# Editing a minibinder against a Bacteroidota response regulator

An aspartate stands out on one helix of this target, a response regulator from Bacteroidota, as a charge set among valines and leucines. The site ran along that helix and took in nearby loops. The binder was a 64-residue minibinder with three helices.

Target sequence: MKGKSDQPLVLVIDDSNTNVVLLDAILNDKGIRVKTALNVMEAEQIMDDELPDLILLDLLMPKINGYDFLKKLKSDPQKKDIPVIVVTAVSDHENLQHTLELGAISYFIKPIDIQELISKVQQVLHIS

Starting binder: GSPSIDREVFQEILARLAERKPELLDELMNLEKSPTAIEFYRKYRPEFREVMREYFAEQAAAAQ

Backbone model:
Amino acid sequence: MKGKSDQPLVLVIDDSNTNVVLLDAILNDKGIRVKTALNVMEAEQIMDDELPDLILLDLLMPKINGYDFLKKLKSDPQKKDIPVIVVTAVSDHENLQHTLELGAISYFIKPIDIQELISKVQQVLHIS
Amino acid sequence: GSPSIDREVFQEILARLAERKPELLDELMNLEKSPTAIEFYRKYRPEFREVMREYFAEQAAAAQ
Repeated sequence: MKGKSDQPLVLVIDDSNTNVVLLDAILNDKGIRVKTALNVMEAEQIMDDELPDLILLDLLMPKINGYDFLKKLKSDPQKKDIPVIVVTAVSDHENLQHTLELGAISYFIKPIDIQELISKVQQVLHIS
Repeated sequence: GSPSIDREVFQEILARLAERKPELLDELMNLEKSPTAIEFYRKYRPEFREVMREYFAEQAAAAQ
């Protein structure tokens, strides 16, 4: 039975202050702990301290290849089982299919329906 | 680059917060580009949460 443990932790990786602030506030309102990273280095530092229960990852970050980072996550035995939801402006079918082949469990194309994202996050974290 | 997940929502939240706390207007106007936006958000998280809760409650009511 789930629900005996501490609040779940979501790591949001997006280089936009607007996006990380909004997602932090929305998810915190639902009782979800959030840590935010504006780049891969911050994300790695956060995960060295505490592994998240879910990662929300933007693929389109300047100077950072989100696809390479996703591959890195899924090749690491300690991180490969962490679910990854991609939230991205990339909308062409081949790139989205590639994301799923690399191991993301789902994707959302920006601009997103915030309620759909919350519902998916709650589903993945087994909360309601 | 990361387009905003919903820039219009974010701008409306900031406008509402500025109405409640006009002394923060300059910081709110520059928040999107600020390297310390997260620290600012965390300092005023209760106020942000209140405004966001109200905003989304209004949006849910309008959708009916």

All structures and changes in binding described here were computed, and none was measured.

At the start, the binder's Ile5, Phe10, Tyr41, Met52 and Phe56 covered nonpolar target residues, while its Arg45 and Arg53 paired with the target's Asp24 and Asp29. Each round edited the running best and was compared with it. Edited residues are always the binder's, and the residues they touch are the target's.

## Round 1: Pro3 to Ser

Pro3, in the binder's N-terminal loop, had no consistent contact with the target. Predicted affinity decreased with serine. The variant could not be placed reliably, and no lost contact explained why, though serine may have loosened the loop.

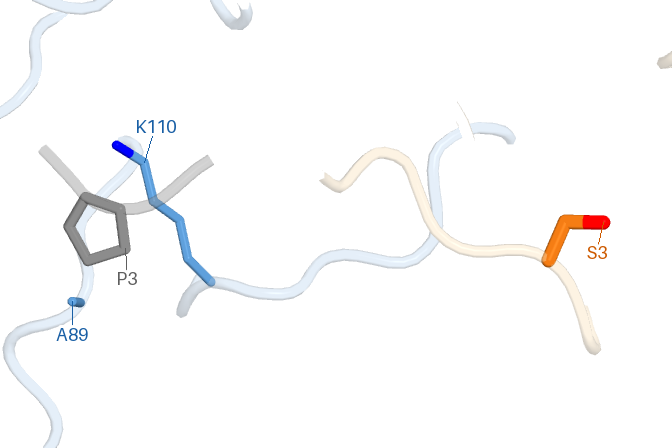
Pro3 to Ser, overlaid on the earlier pose near Ala89 and Lys110, with the old side chain gray, the new one orange and target residues blue. Dashes in these pictures mark polar contacts in a single prediction; a bond that most other predictions lack is treated as absent in the text.

## Round 2: Ile5 to Glu

Ile5, in the same loop, lay against Leu22, Leu23 and Ile112. Glutamate was predicted to be damaging, and the binding mode became uncertain. Burying a carboxylate among these aliphatic side chains would probably cost hydration and return little.

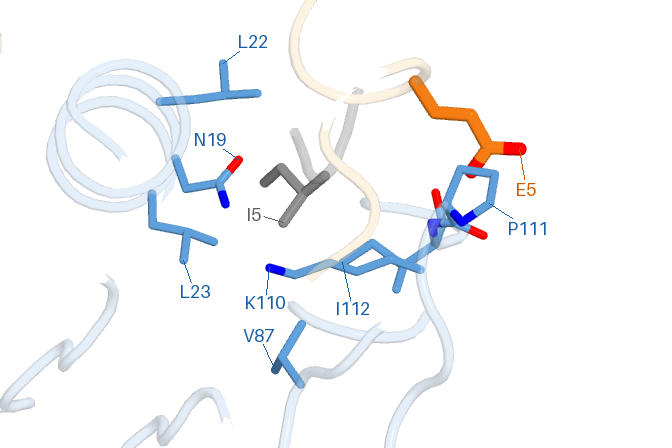
Ile5 to Glu, overlaid on the earlier pose near target Leu22, Leu23 and Ile112.

## Round 3: Ile5 to Ser and Tyr41 to Arg

Ile5 was edited again, alongside Tyr41, which reached Val21, Asp24 and Ala25 from the third helix. This variant was expected to be a weaker binder. It had no dependable placement. Both edits removed nonpolar surface from the interface, so either could have been responsible.

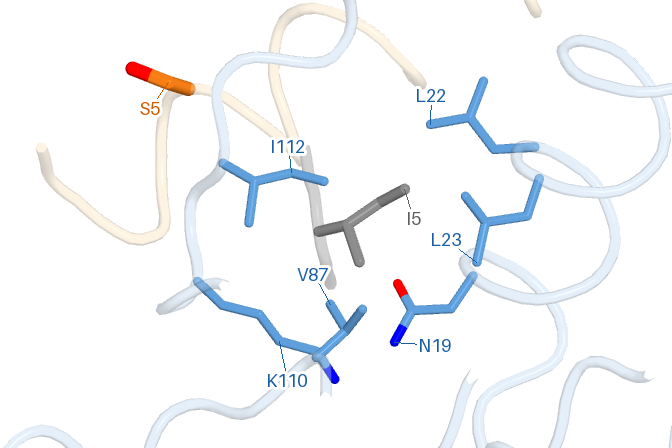
Ile5 to Ser, overlaid on the earlier pose near target Leu22, Leu23 and Ile112.

## Round 4: Ser2 to Pro

Ser2, near the tip of the loop, made no lasting contact. Proline was predicted to be tolerated, and the starting design remained the running best. The new residue did not engage the target either, which probably explained the indifference.

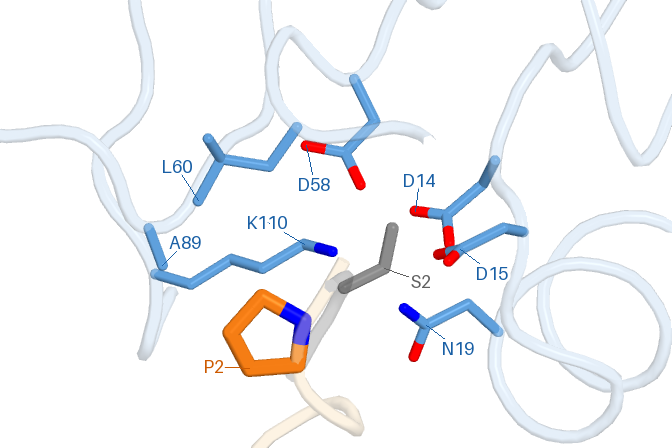
Ser2 to Pro, with target residues including Asp14, Asp15 and Lys110.

## Round 5: Pro3 to Trp

The loop's Pro3, still without a regular partner, was exchanged for the largest side chain. The result was a predicted loss. No trustworthy arrangement emerged, so the contacts offered no explanation. The indole may have been hard to accommodate.

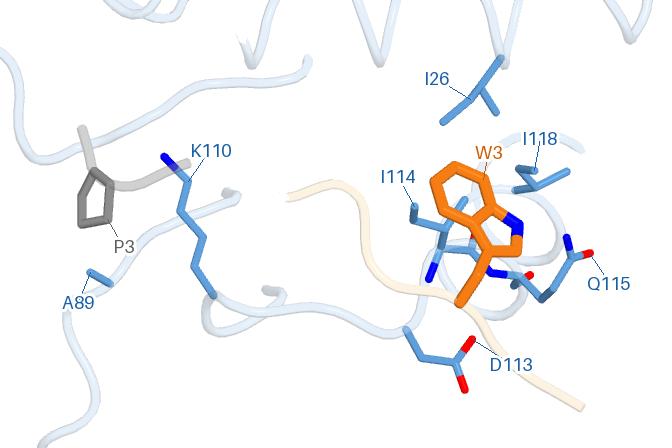
Pro3 to Trp, overlaid on the earlier pose near target Asp113, Ile114 and Gln115.

## Round 6: Asp6 to Gly and Arg53 to Met

Asp6, in the loop, only grazed Leu22, while Arg53 on the third helix formed a salt bridge with Asp29. Predicted affinity was lower for the pair. The complex was poorly defined. Methionine could not keep the salt bridge, and glycine may have made the loop more mobile, but the two effects could not be separated.

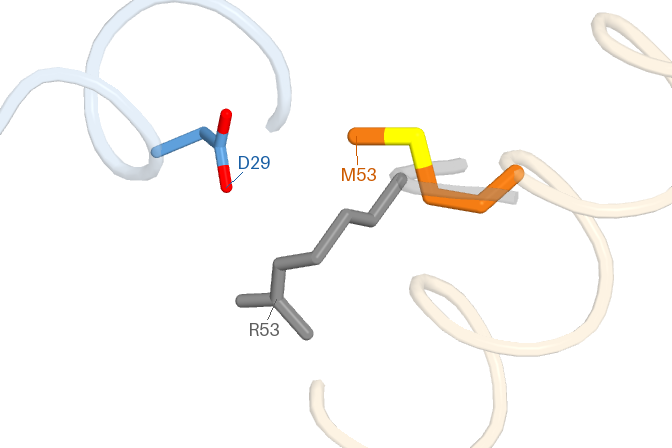
Arg53 to Met, with target Asp29.

## Round 7: Ile5 to Met

Methionine replaced the isoleucine that rested on Leu22, Leu23 and Ile112. Predicted affinity was essentially unchanged, and Ile5 stayed. Met5 touched Leu22, Ile26 and Ile114 and made a main-chain hydrogen bond with Ile112. Set beside the glutamate and serine variants, this suggested that nonpolar bulk mattered here more than exact shape.

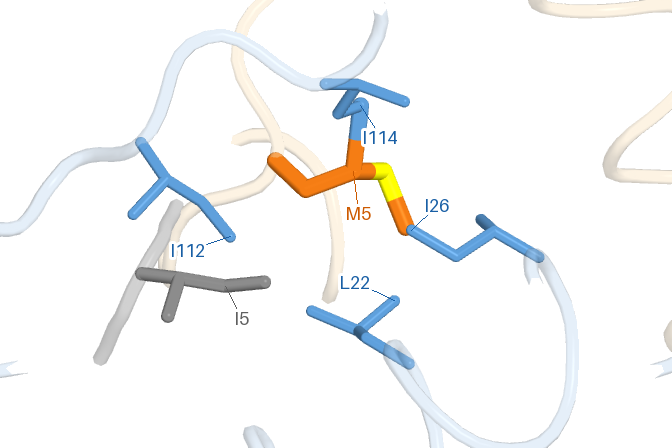
Ile5 to Met, with the old binder overlaid on the new pose near target Leu22, Ile26, Ile112 and Ile114.

## Round 8: Phe10 to Lys and Arg53 to Lys

Phe10, on the first helix, covered Thr18 and Val21, and Arg53 paired with Asp29. Together the lysines were predicted to be damaging. The binder's position could not be established. Lys53 kept its positive charge whereas Lys10 brought one to a largely nonpolar contact, making position 10 the likelier cause, though neither was tested alone.

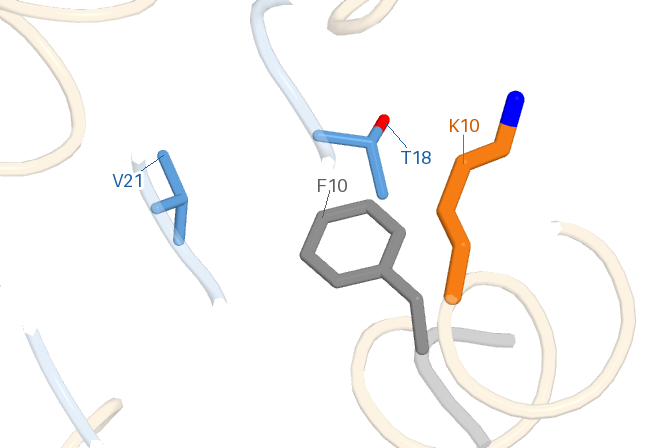
Phe10 to Lys, with target Thr18 and Val21.

## Round 9: Ile38 to Leu

Ile38, on the third helix, touched Val20. Predicted affinity increased with leucine, and this variant became the running best.

The binder's Leu38 reached Asn17 and Val21 as well as Val20, and its Phe48 gained contacts with Leu22 and Ala25. Its Glu32 and Ala37 lost their hold on Asn17. Moving the side-chain branch away from the backbone may have let the third helix settle better against the target.

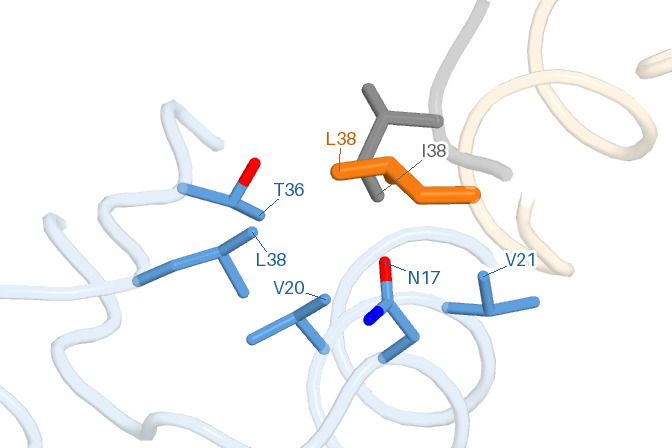
Ile38 to Leu, with target Asn17, Val20, Val21, Thr36 and Leu38.

## Round 10: Ser4 to Ile

In the new running best, the loop's Ser4 rested against Pro111. Isoleucine brought a predicted loss.

The binder shifted. Ile4 contacted Asn19, Leu22, Leu23, Lys110 and Ile112, with backbone hydrogen bonds to Asn19 and Ile112. Meanwhile the binder's Ile5 left Leu23 and Ile26, and its Pro3 lost a main-chain bond to Ile114. The new isoleucine apparently competed for its neighbour's place and pulled the loop out of register.

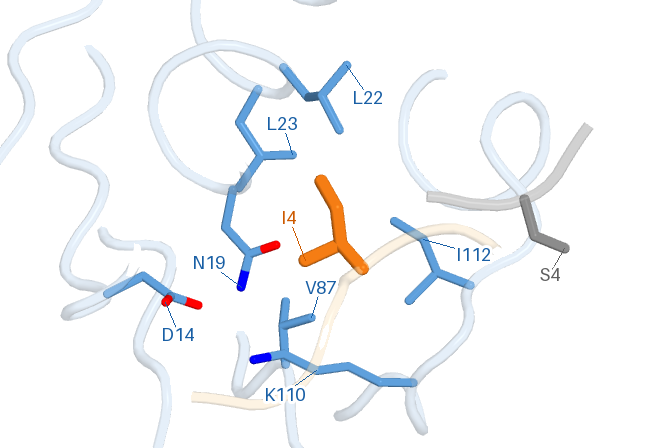
Ser4 to Ile, with the old binder overlaid on the new pose near target Asn19, Leu22, Leu23 and Ile112.

## Round 11: Val9 to Phe

Val9, on the first helix, had no persistent contact with the target. Phenylalanine gave a large predicted gain and was carried forward with Leu38.

The ring reached Leu22 and Ile114, probably filling nonpolar space that valine was too short to occupy. Elsewhere, the binder's Pro3 gained contact with Ile114, and the backbones of its Leu31 and Glu32 hydrogen-bonded to Asn17. Its Phe48 left Leu22 and Ala25, and its Leu38 left Val21.

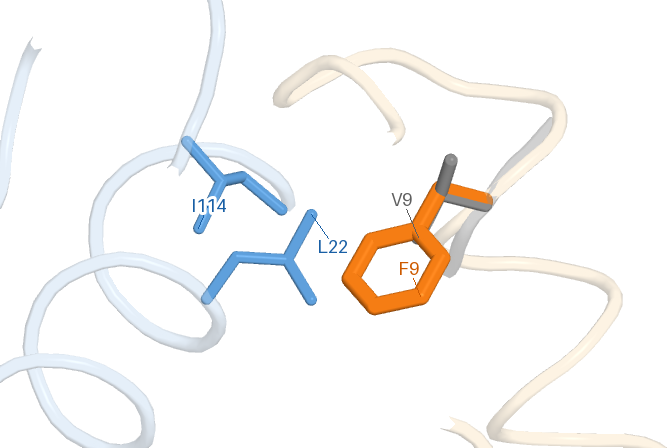
Val9 to Phe, with target Leu22 and Ile114.

## Round 12: Leu38 to Phe and Arg45 to Leu

On the third helix, the binder's Leu38 touched Val20 and the target's own Leu38, while Arg45 formed a salt bridge with Asp24. Predicted affinity decreased.

Phe38 kept only the target's Leu38, and Leu45 met Asp24 with no charge to offer. The binder's Arg49 took over the salt bridge, but its Leu31, Glu32 and Ser34 all lost their backbone bonds to Asn17. Either edit might have prompted that rearrangement.

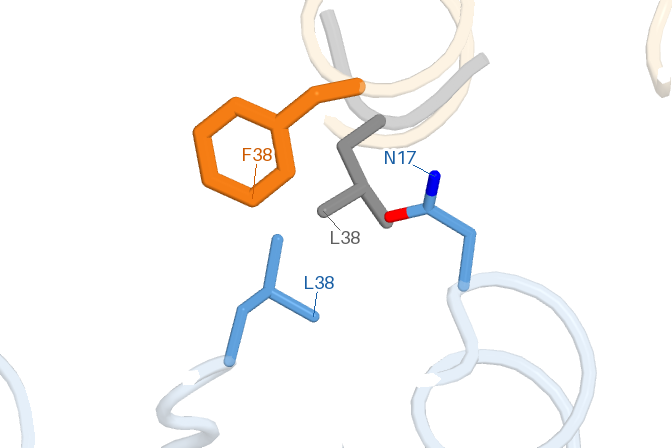
Leu38 to Phe, with the old binder overlaid on the new pose near target Asn17 and Leu38.

## Round 13: Arg45 to Trp

This time Arg45, the partner of Asp24, was edited alone. Predicted affinity was far lower, and no credible binding mode remained. Like leucine, tryptophan could not balance the aspartate's charge, and its bulk may have added to the cost.

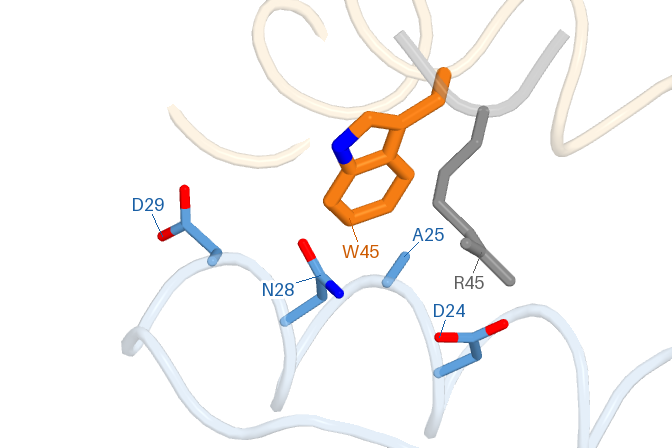
Arg45 to Trp, with target Asp24, Ala25, Asn28 and Asp29.

## Round 14: Leu31 to Gln

Leu31, on the second helix, hydrogen-bonded to Asn17 through its backbone. The glutamine variant was expected to be a much weaker binder. Its placement was unreliable. Glutamine has the same backbone atoms, so the leucine side chain may have supported the binder's fold and thereby positioned that bond.

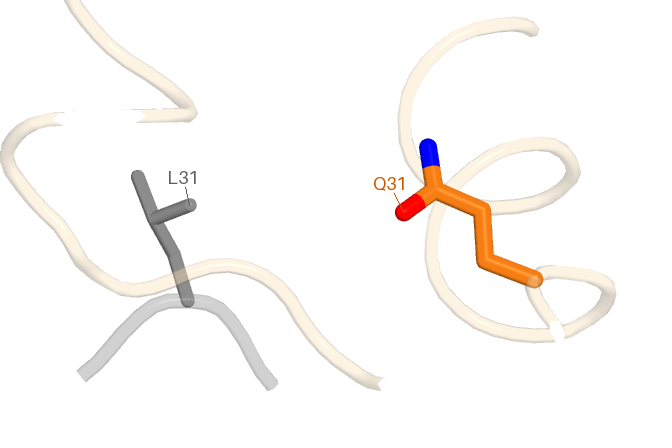
Leu31 to Gln, overlaid on the earlier pose, with no target residue close enough to draw.

## Round 15: Arg7 to Leu

Arg7, on the first helix, only brushed Thr18. Leucine was predicted to be severely damaging, leaving the complex unresolved. So marginal a contact did not explain an effect of that size.

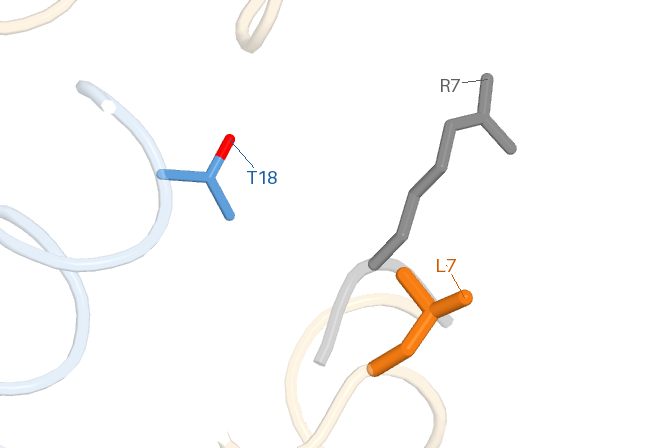
Arg7 to Leu, with target Thr18.

## Round 16: Phe9 to Met and Phe56 to Gly

Phe9 touched Leu22 and Ile114, and Phe56 met Ile114 from the third helix. Replacing both caused a large predicted loss.

Met9 kept only Leu22, and Gly56 made no sustained contact. The loop also rearranged, with the binder's Ser2 leaving Asp113 and Gln115 and its Pro3 and Ile5 bonding to Asn19. Taking both rings off Ile114 was a plausible cause, although glycine could also have weakened the helix.

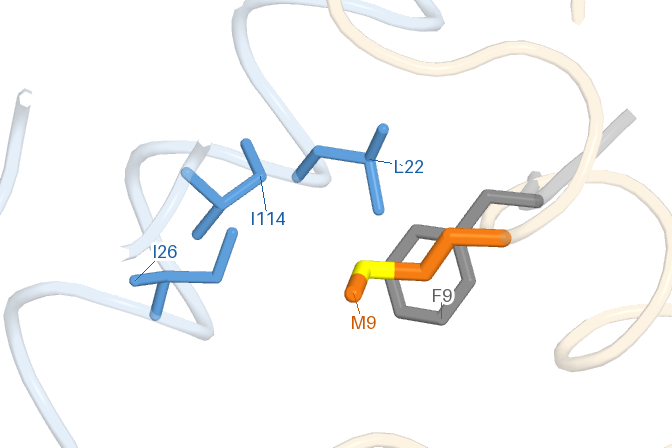
Phe9 to Met, with target Leu22, Ile26 and Ile114.

## Round 17: Ser4 to Arg and Phe10 to Ile

Ser4 lay against Pro111, and Phe10 now covered Thr18, Val21 and Leu22. The pair was predicted to be advantageous, and both edits entered the running best.

Arg4 hydrogen-bonded to the backbone of Pro111 and lay along Pro111, Ile112 and Asp113. Ile10 kept Thr18 and Leu22. The binder's Phe9 gained Ile26 and its Glu32 bonded to Ser16, while its Ile5 left Leu22 and its Leu38 left Val20. Unlike isoleucine at position 4, arginine may have suited the target's loop without invading the nonpolar patch, but neither edit could be credited alone.

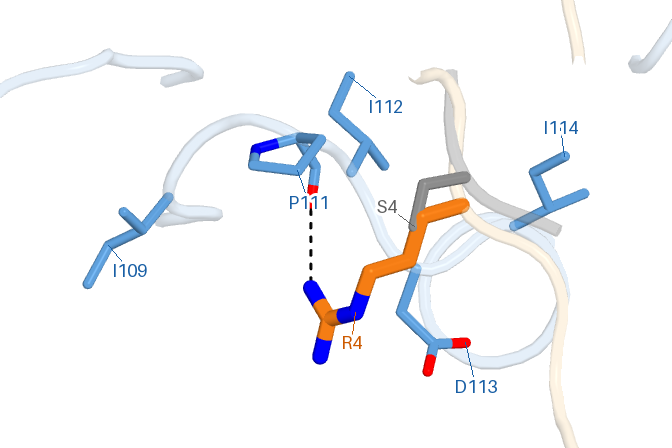
Ser4 to Arg, with target Pro111, Ile112, Asp113 and neighbouring residues.

## Round 18: Pro3 to Leu

By this point Pro3 made a main-chain hydrogen bond with Ile114. Predicted affinity stayed about level with leucine, so proline was retained.

Leu3 kept that bond, amid some reshuffling of contacts elsewhere. Proline was evidently not essential in this design. Serine and tryptophan had been tried on the starting binder, so the difference could reflect either the side chain or a better-anchored loop.

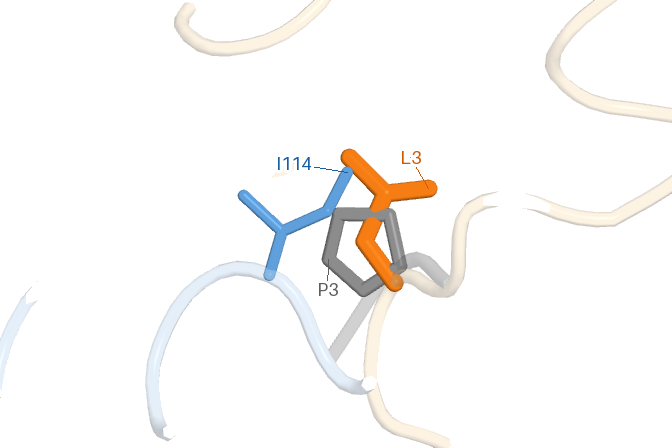
Pro3 to Leu, with target Ile114.

## Round 19: Arg7 to Glu

Arg7 now had no regular contact with the target. Reversing its charge was predicted to be tolerated, and the running best stayed as it was. Glu7 also stayed clear of the target. Given the leucine result, this position may need a polar residue of either charge, although that test used an earlier design.

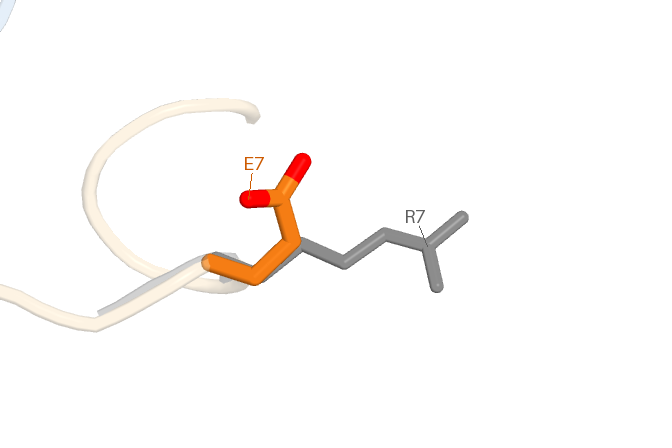
Arg7 to Glu, with no target residue close enough to draw.

## The final design

The best design came from round 17 and carried Ile38 to Leu, Val9 to Phe, Ser4 to Arg and Phe10 to Ile. Its predicted affinity was far higher than the starting binder's, and its interface was modelled with confidence.

Final binder: GSPRIDREFIQEILARLAERKPELLDELMNLEKSPTALEFYRKYRPEFREVMREYFAEQAAAAQ

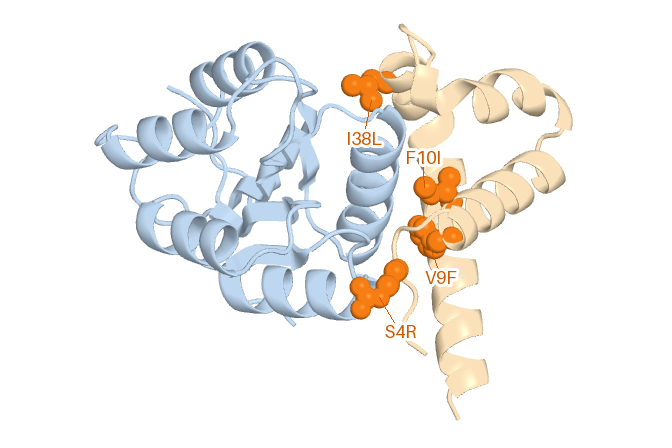
The final complex, with the target pale blue, the binder pale orange and the side chains that differ from the start as orange spheres.

## What this target wants from a binder

The predictions favored covering the target's Leu22, Leu23, Ile26 and Ile114 with nonpolar side chains. On the binder, that meant isoleucine or methionine at position 5 and phenylalanine at 9, the clearest single gain. Ile10, Met52 and Phe56 completed the cover, with Tyr41 and Phe48 over the target's Val21. Leucine was preferred to isoleucine at binder position 38.

Around that patch, the favored design placed Arg45 opposite the target's Asp24 and offered backbone hydrogen bonds from positions 31, 32 and 34 to its Asn17. The binder's N-terminal loop paired main chain to main chain with the target's Ile112 and Ile114, and Arg4, introduced together with Ile10, lay alongside.

The predictions disfavored charge at binder position 5, nonpolar replacements for Arg45, isoleucine at 4 and removing both rings from the target's Ile114. They also argued against glutamine at 31 and leucine at 7, so a side chain with little direct contact was not necessarily free to change.